Researcher: The surface in question is a patch of strands and neighbouring loops on acylphosphatase from the Terrabacteria group, covered by an antibody Fv.

The target sequence is: MTETPQRLTAWVHGRVQGVGFRWWTRARALELGLVGHATNHVDGRVLVIAEGERAALERLLELLRSPGTPGEVNLVVDSWEPARGGLNGFVER

The starting Fv is: VH: QITLKESGPTLVKPTQTLTLTCTVSGFSLTKYNVHWIRQPPGKALEWLGVITNNGNKDYNAAFMSRLTITKDNSKNQVVLTMNNMDPVDTATYYCARGYQGDDDDAYWGQGTLVTVSS VL: DIQMTQSPSSLSASVGDRVTITCKASQDIIIELAWYQQKPGKAPKLLIYDGRFRATGVPDRFSGSGYGTDFTFTISSLQPEDIATYFCQQYRKYPYTFGQGTKLEIK

Predicted complex (target, then binder):
């Protein structure tokens, strides 16, 4: 059975701005066939919103928590809901 | 060029069914969601519902008992059907390809005023 | 449903003035808020998306800020062509909901 597409909202805490983190996140998301964005927040966090298959989203989340990220990720707070659809591409902001 | 255009009757009697057609150009209905929104004269916009790229639908609960949205991908048409019209449903009706976070613009039709009156 | 409370409901200002309009969401909408301009008889025009990003071709005198529940829209130097109604829209959760609008007039 094909899984219903999901929406991941992830707040990424750490030294994650100005270190190539959003570029890296976009690259991983595109490799996984995900759509959405990675956006610098005014308080130093990065907001990652991604839509796609649950397994691909879980893999992205695993990568965001991995030691292979640019900078230094201290905490990722995730939440989940059904995908809205109609999104195209993955962008840095 | 991306366009959306609403067409259908401009006058409907109370209790009748309204059918509006949104004809789109410059993009595929298999890739983008289309929303229906209305604006009563002098009032705020009200979101009616959406039909997604995959054909899934979500309706505003306030209207869902009398609202149906369908589409024909090959004809580039999205159709709104609203049953049991009342004078309070008088509004300008819009279809839109709304902003969803992966674009840097939104596209609205010009709107069509539908008057519900005896 | 997420209620959008917009203020002020109307506002009169002179050319060159800084204009500020606020929206409060009844629930956390993260950054998923748009600001629209609507002139009489016309469809809404997107100015700001995701709280702070300008849509294509929008002059840089228009800006947005905020996140969570509190959002601000600013026109840094009001121009005569900016006479319009301005309103916010959340797209965090269905049903999408709109502020009641701020009618902007030039003195």
């Amino acid at each position: 059975m094909t899984e219903t597409p999901q929406r991941l909202t992830a707040w990424v805490h750490g030294r994650v701005q100005g270190v190539g983190f959003r570029w890296w996140t976009r690259a991983r998301a595109l490799e996984l066939g995900l759509v959405g964005h990675a956006t610098n927040h005014v308080d130093g966090r990065v907001l990652v919103i991604a839509e796609g298959e649950r397994a691909a989203l879980e893999r992205l989340l695993e990568l965001l928590r991995s030691p292979g990220t640019p900078g230094e990720v201290n905490l990722v707070v995730d939440s989940w809901e059904p995908a809205r659809g109609g999104l195209n591409g993955f962008v840095e902001r | 060029q991306i366009t959306l255009k609403e067409s259908g009757p401009t006058l409907v009697k109370p209790t009748q069914t309204l059918t509006l057609t949104c004809t789109v150009s410059g993009f595929s209905l298999t890739k983008y969601n289309v929303h229906w929104i209305r604006q009563p004269p002098g009032k705020a916009l009200e979101w009616l519902g959406v039909i997604t790229n995959n054909g899934n639908k979500d309706y505003n609960a306030a209207f869902m008992s009398r609202l149906t949205i369908t589409k024909d991908n090959s004809k580039n048409q999205v159709v709104l059907t609203m049953n049991n019209m009342d004078p309070v449903d008088t509004a300008t009706y819009y279809c839109a390809r709304g902003y969803q976070g992966d674009d840097d613009d939104a596209y609205w039709g010009q709107g069509t005023l539908v008057t519900v009156s005896s | 449903d997420i209620q959008m409370t917009q203020s002020p409901s109307s506002l009169s200002a002179s050319v060159g003035d800084r204009v500020t309009i606020t929206c409060k969401a009844s629930q956390d909408i993260i950054i998923e808020l748009a600001w629209y301009q609507q002139k009489p008889g016309k469809a809404p025009k997107l100015l700001i998306y995701d709280g702070r990003f300008r849509a294509t071709g929008v002059p840089d005198r228009f800006s947005g800020s905020g996140y969570g529940t509190d959002f601000t829209f600013t026109i840094s130097s009001l121009q005569p062509e900016d006479i319009a109604t301005y309103f916010c829209q959340q797209y965090r959760k269905y049903p999408y909901t709109f502020g009641q609008g701020t009618k902007l007039e030039i003195k």

Modeller: All structures and outcomes here are computed predictions, untested by experiment. Numbering runs sequentially along each chain. Binder residues carry VH or VL; the rest are the target's.

Researcher: Is VH Lys31 to Ile, in CDR-H1, a gain or a loss for binding?

Modeller: A predicted loss. Lysine only grazes Gly86 and Asn88, and isoleucine merely adds a brush with Leu87, so the contacts offer little explanation. The start remains the reference, our best design so far.

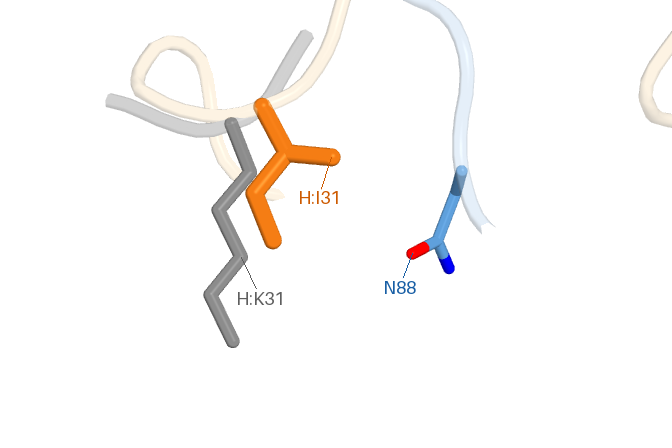
VH Lys31 to Ile near Asn88, with the old side chain gray, the new one orange and the target blue. Dashes in these pictures mark polar contacts in a single prediction; the text counts only contacts that most of the models share.

Researcher: Compare VH Asp102 to Thr plus VL Tyr49 to Val with the reference. Which binds more tightly?

Modeller: The variant, as modelled, and it becomes the reference. In CDR-H3, threonine keeps aspartate's packing against Leu87 and Asn88 and its hydrogen bond to the Asn88 backbone, while also reaching Gly36. The framework valine gives up tyrosine's faint contact with Arg93, and VH Gln100 gains a bond to the Gly85 backbone. Threonine's methyl and hydroxyl plausibly suit this partly nonpolar spot, though neither edit is isolated.

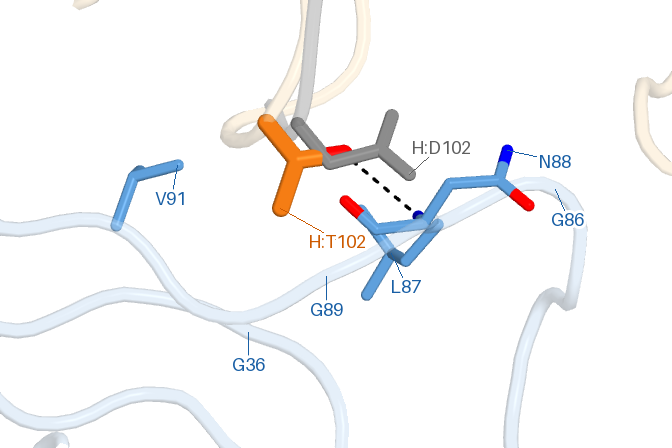
VH Asp102 to Thr among Gly36, Leu87 and Asn88.

Researcher: Characterise the outcome of VH Gln100 to Glu, in CDR-H3.

Modeller: Improved predicted binding, so the edit is kept. Glutamine bonds to the Gly85 backbone and rests against Leu87, whereas glutamate only skims that loop and Arg7. VL Tyr67 gains packing with Val42, and VH Thr102 loses it with Asn88. Attraction to this arginine-rich surface may help, but the contacts do not settle it.

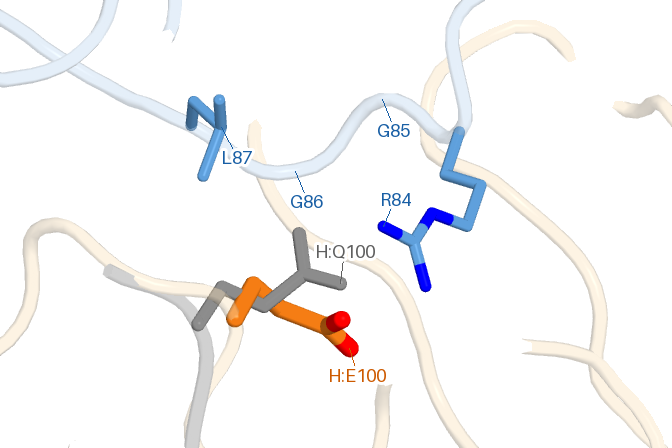
VH Gln100 to Glu beside Arg84, Gly85, Gly86 and Leu87.

Researcher: Is combining VH Tyr99 to Trp, VH Asp103 to Leu, VL Glu32 to Tyr and VL Asp50 to Ile harmful or helpful?

Modeller: Very harmful, by prediction, with no reliable placement on the target. In the reference, VH Tyr99 hydrogen-bonds to Arg93, VH Asp103 grazes Gly86, VL Glu32 forms salt bridges with Arg7 and Arg84, and VL Asp50 forms one with Arg93. Replacing several arginine partners at once may be too costly.

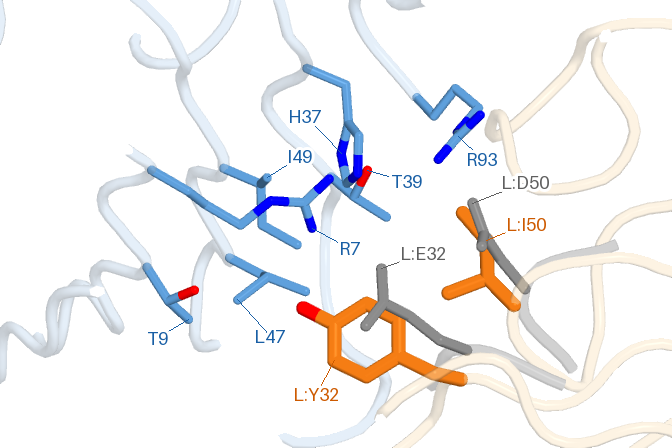
VL Glu32 to Tyr and VL Asp50 to Ile, overlaid on the earlier pose near Arg7 and Arg93.

Researcher: Do VH Asn33 to Tyr, VH Asn54 to Ile, VH Gly101 to Phe and VL Glu32 to Tyr strengthen binding?

Modeller: No, predicted binding gets much weaker, and the pose is uncertain. The edits replace VH Asn33, which bonds to the backbone from Arg84 to Gly86, and the salt-bridging VL Glu32. VH Asn54 only brushes Pro5, while VH Gly101 bonds to Arg93 through its backbone. Rings may crowd these close approaches.

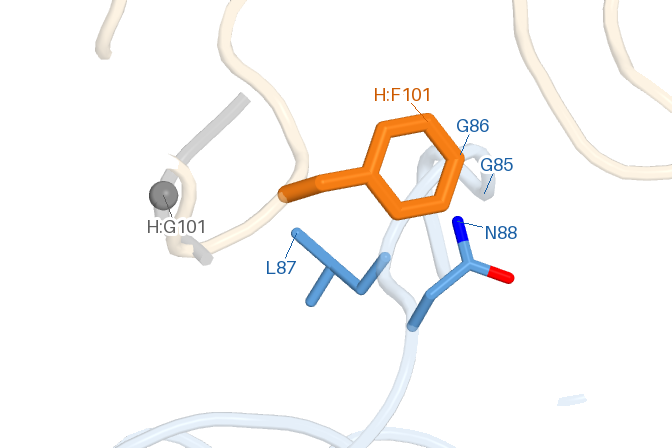
VH Gly101 to Phe, overlaid on the earlier pose beside Gly85 through Asn88.

Researcher: Is VH Thr102 to Ile a gain or a loss?

Modeller: A computed loss. Both side chains sit against Gly36, Leu87 and Val91, but isoleucine lacks the hydrogen bond to the Asn88 backbone. That suggests the hydroxyl contributes something packing cannot replace.

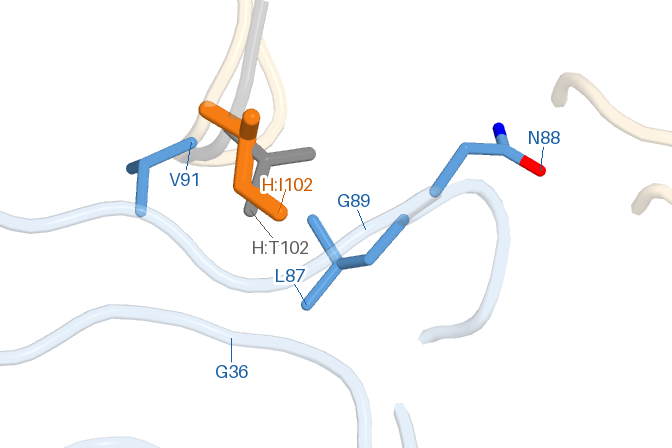
VH Thr102 to Ile among Gly36, Leu87, Asn88 and Val91.

Researcher: Which binds more tightly, the reference or VH Tyr99 to Asp with VL Tyr94 to Glu?

Modeller: The reference, by a wide predicted margin. VH Tyr99 bonds to Arg93 and VL Tyr94, in CDR-L3, lies against Arg84; neither acid holds a lasting contact. The VH Lys31 backbone also loses its bond to Asn88. Opposite charge seems insufficient, perhaps because the acids lack tyrosine's reach.

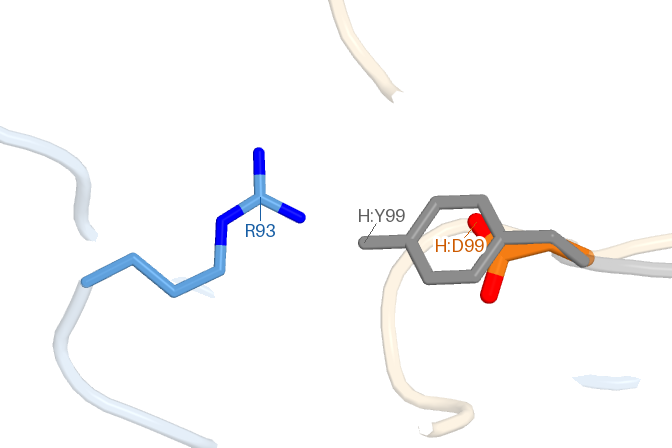
VH Tyr99 to Asp near Arg93.

Researcher: Characterise VH Asn53 to Leu, in CDR-H2, with VH Thr102 to Leu.

Modeller: Severely impaired binding, as modelled. The leucines forfeit hydrogen bonds to the Gly86 and Asn88 backbones respectively. VH Asn33 also releases Arg84 and Gly85, and VH Tyr32 leaves Asn88. VH Leu102 reaches His37, and VH Glu100 and VL Tyr96 engage Arg84, but apparently these cannot offset the loosened hold on the loop backbone.

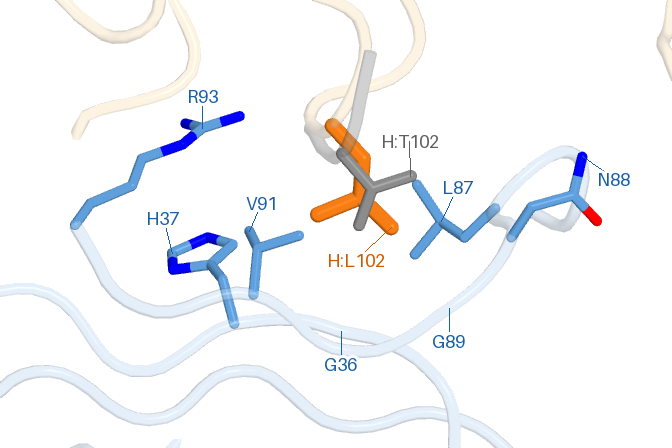
VH Thr102 to Leu among Gly36, His37, Leu87 and Asn88.

Researcher: Is VL Asp50 to Trp, in CDR-L2, harmful or helpful?

Modeller: Predicted to be very harmful. The acid that pairs with Arg93 is gone, and no dependable pose emerges. The large indole may fit poorly, although this round cannot separate size from charge.

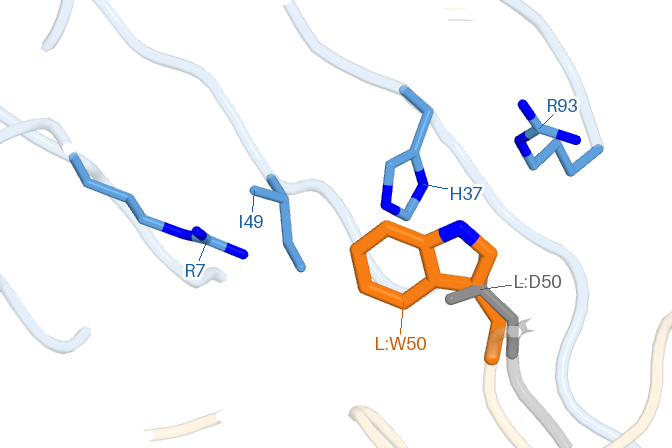
VL Asp50 to Trp near Arg7, His37, Ile49 and Arg93.

Researcher: Do the VH edits Asn53 to Asp, Tyr99 to Val, Glu100 to Val and Thr102 to Ser together strengthen binding?

Modeller: No, expected binding is far weaker, with no trustworthy pose. They alter the hydrogen-bond partners of Gly86, Arg93 and Asn88 and remove the favourable glutamate. Serine keeps a hydroxyl but lacks threonine's methyl for packing. No single edit can be blamed.

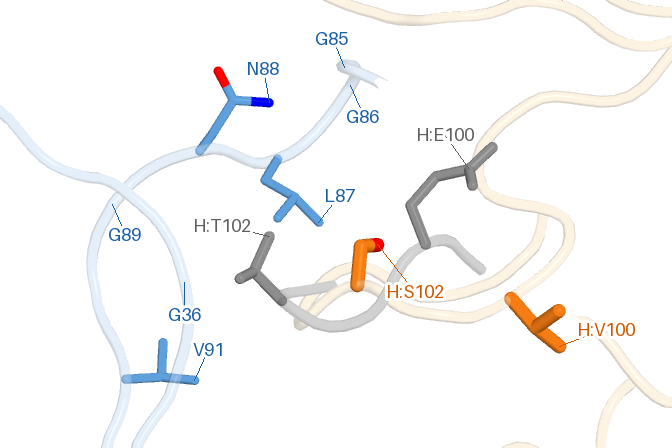
VH Thr102 to Ser and VH Glu100 to Val, overlaid on the earlier pose near Gly36, Leu87 and Asn88.

Researcher: Is VH Lys31 to Ile with VH Thr102 to Val a gain or a loss?

Modeller: A large predicted loss. Valine mimics threonine's shape and still meets Gly36 and Leu87, but both edited positions lose their bonds to Asn88. VH Tyr32 gains one there, while VH Asn53 loses its bond to Gly86. The missing hydroxyl probably matters, though the isoleucine edit is also unfavourable alone.

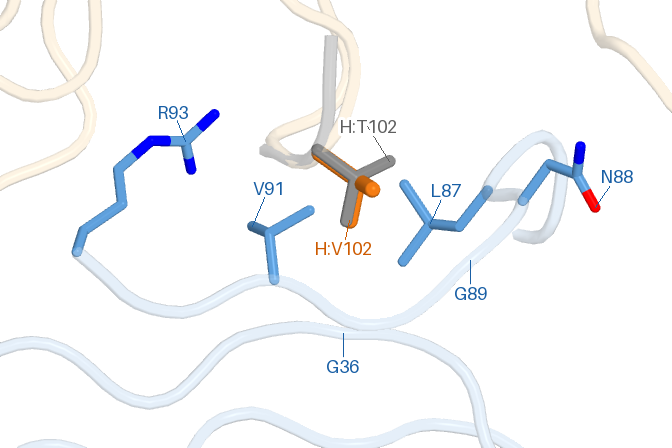
VH Thr102 to Val among Gly36, Leu87 and Asn88.

Researcher: Compare the reference with VH Gly98 to Leu, VL Ile29 to Val, VL Asp50 to Leu and VL Arg92 to Gln combined. Which binds more tightly?

Modeller: The variant is predicted to, and all four edits carry forward. VL Leu50 trades the Arg93 salt bridge for packing against that arginine, so an acid is not essential there. In CDR-L3, VL Gln92 keeps its backbone bond to Arg84, shedding both a salt bridge with Glu81 and a positive charge near Arg84, which may ease repulsion. The other two positions make no persistent contact before or after. A backbone bond to Arg93 shifts from VH Gly101 to VH Asp103. The credit cannot be divided.

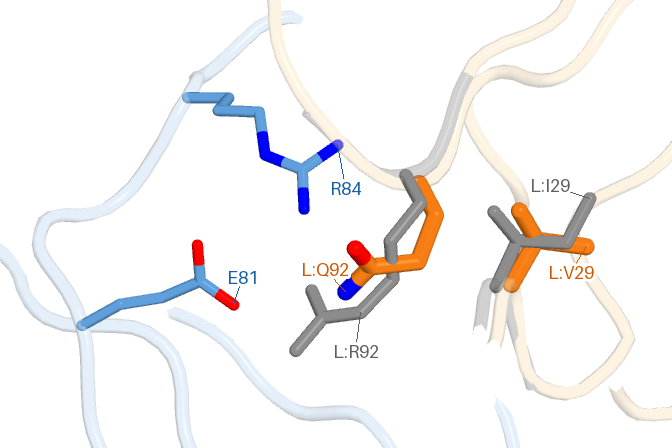
VL Arg92 to Gln and VL Ile29 to Val, with Glu81 and Arg84.

Researcher: Characterise VL Leu50 to Trp with VL Tyr96 to Asp.

Modeller: Greatly impaired predicted binding. Locally it looks attractive: tryptophan keeps Arg93 and adds His37, and aspartate turns a glancing contact with Arg84 into a salt bridge. However, VH Asn33 loses its bonds to Arg84 and Gly85, and VH Tyr32 its packing with Asn88. The new contacts may come at the expense of VH's fit.

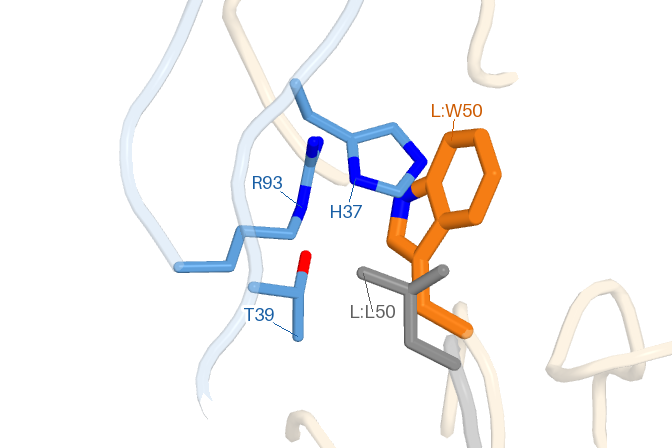
VL Leu50 to Trp beside His37, Thr39 and Arg93.

Researcher: Are VH Tyr32 to Asn, VH Thr102 to Phe, VL Gln92 to Glu and VL Tyr94 to Asn jointly harmful or helpful?

Modeller: Very harmful in the model, leaving no convincing pose. The tyrosines that rest on Asn88 and Arg84 are gone, as is threonine's hydroxyl. Phenylalanine may also be too large beside Gly36, and the new acid may repel Glu81.

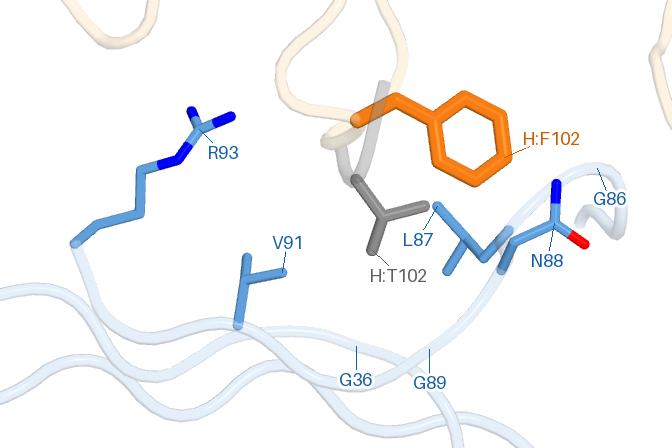
VH Thr102 to Phe near Gly36, Leu87 and Asn88.

Researcher: Does VH Tyr99 to Met with VL Lys93 to Arg strengthen binding?

Modeller: No, computed binding is much weaker. Methionine loses tyrosine's bond to Arg93, and VH Asp103 loses its own, although VH Asp104 gains a salt bridge there. Lysine and arginine both merely skim Arg84, so the tyrosine edit is the likelier cause.

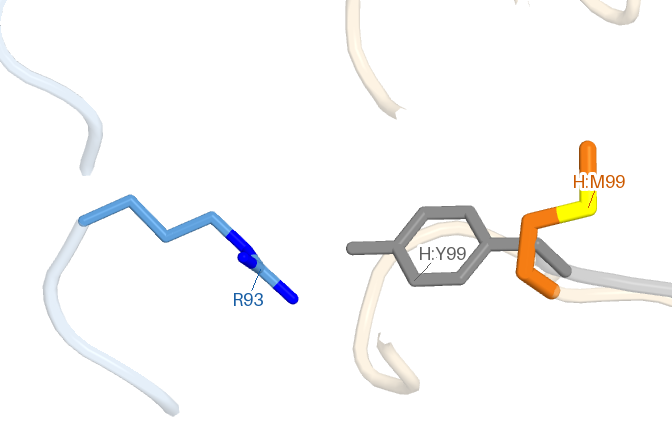
VH Tyr99 to Met near Arg93.

Researcher: Is VL Phe53 to Gln, in CDR-L2, a gain or a loss?

Modeller: A predicted loss. The ring lies against Thr39 and Arg93, whereas glutamine hardly reaches Arg93. The flat aromatic face seems worth more than the backbone bond to Arg93 that VH Gly101 regains.

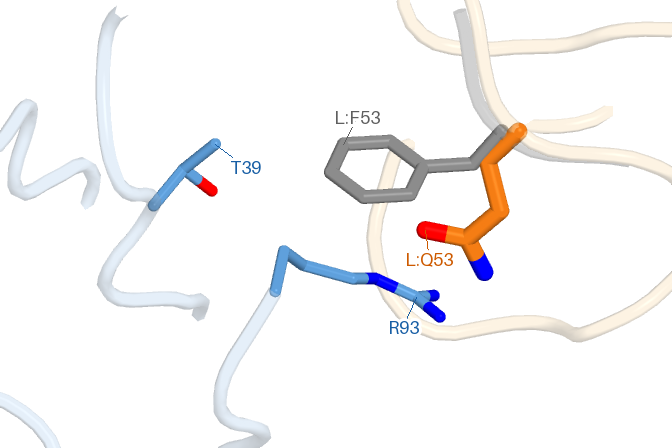
VL Phe53 to Gln beside Thr39 and Arg93.

Researcher: Which binds more tightly, the reference or VL Ile30 to Val with VL Gln92 to Ile?

Modeller: The reference, by prediction. In CDR-L1, the shorter valine keeps Trp11 but loses Leu47, while VL Ile92 preserves the backbone bond to Arg84. Reduced hydrophobic packing is a plausible cause, though either edit could contribute.

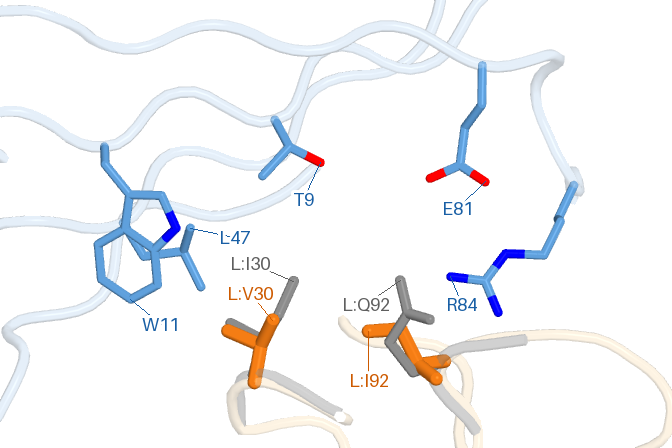
VL Ile30 to Val and VL Gln92 to Ile, with Trp11, Leu47 and Arg84.

Researcher: Characterise VH Tyr99 to Val with VH Thr102 to Val.

Modeller: Impaired binding, as modelled. The hydroxyl bonds to Arg93 and Asn88 disappear, as do those from VH Asn33 to Gly86 and VH Asp103 to Arg93. VH Val102 keeps its packing, and its backbone and VH Asp104 both pick up Arg93. The contacts do not clearly explain why this loss is milder than others involving VH Tyr99.

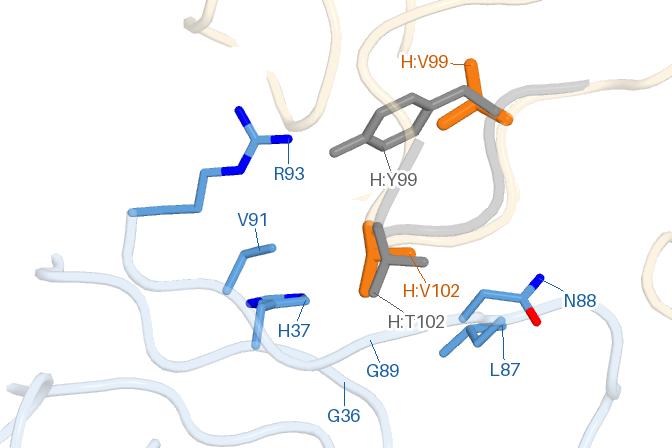
VH Thr102 to Val and VH Tyr99 to Val, with Gly36, Leu87, Asn88 and Arg93.

Researcher: Which design is best overall?

Modeller: The one from round twelve, predicted to bind far better than the start. It carries VH Leu98, Glu100 and Thr102, with VL Val29, Val49, Leu50 and Gln92.

Its sequence is: VH: QITLKESGPTLVKPTQTLTLTCTVSGFSLTKYNVHWIRQPPGKALEWLGVITNNGNKDYNAAFMSRLTITKDNSKNQVVLTMNNMDPVDTATYYCARLYEGTDDDAYWGQGTLVTVSS VL: DIQMTQSPSSLSASVGDRVTITCKASQDVIIELAWYQQKPGKAPKLLIVLGRFRATGVPDRFSGSGYGTDFTFTISSLQPEDIATYFCQQYQKYPYTFGQGTKLEIK

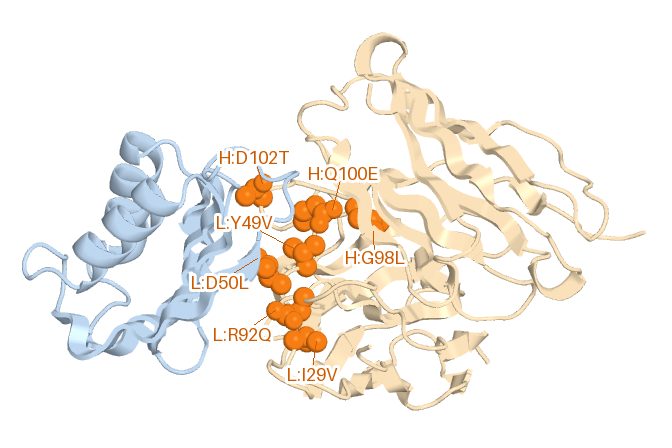
The final complex, with the target pale blue, the binder pale orange and side chains changed from the start as orange spheres.

Researcher: What does this target want from a binder?

Modeller: The predictions favour small polar side chains that hydrogen-bond to the backbone from Arg84 to Asn88: VH Asn33, Asn53 and Thr102, the last also packing against Gly36 and Leu87. Around Arg93 they favour a hydrogen bond from VH Tyr99 and nonpolar cover from VL Leu50 and Phe53. VL Ile30 covers Trp11 and Leu47, VL Tyr94 lies on Arg84, and VL Glu32 pairs with Arg7. Glutamate beats glutamine at VH position 100.

They disfavour purely hydrophobic replacements for VH Thr102, tryptophan at VL position 50, and swapping the contacting aromatics for acids or amides. Extra salt bridges do not appear to repay lost bonds to the loop backbone.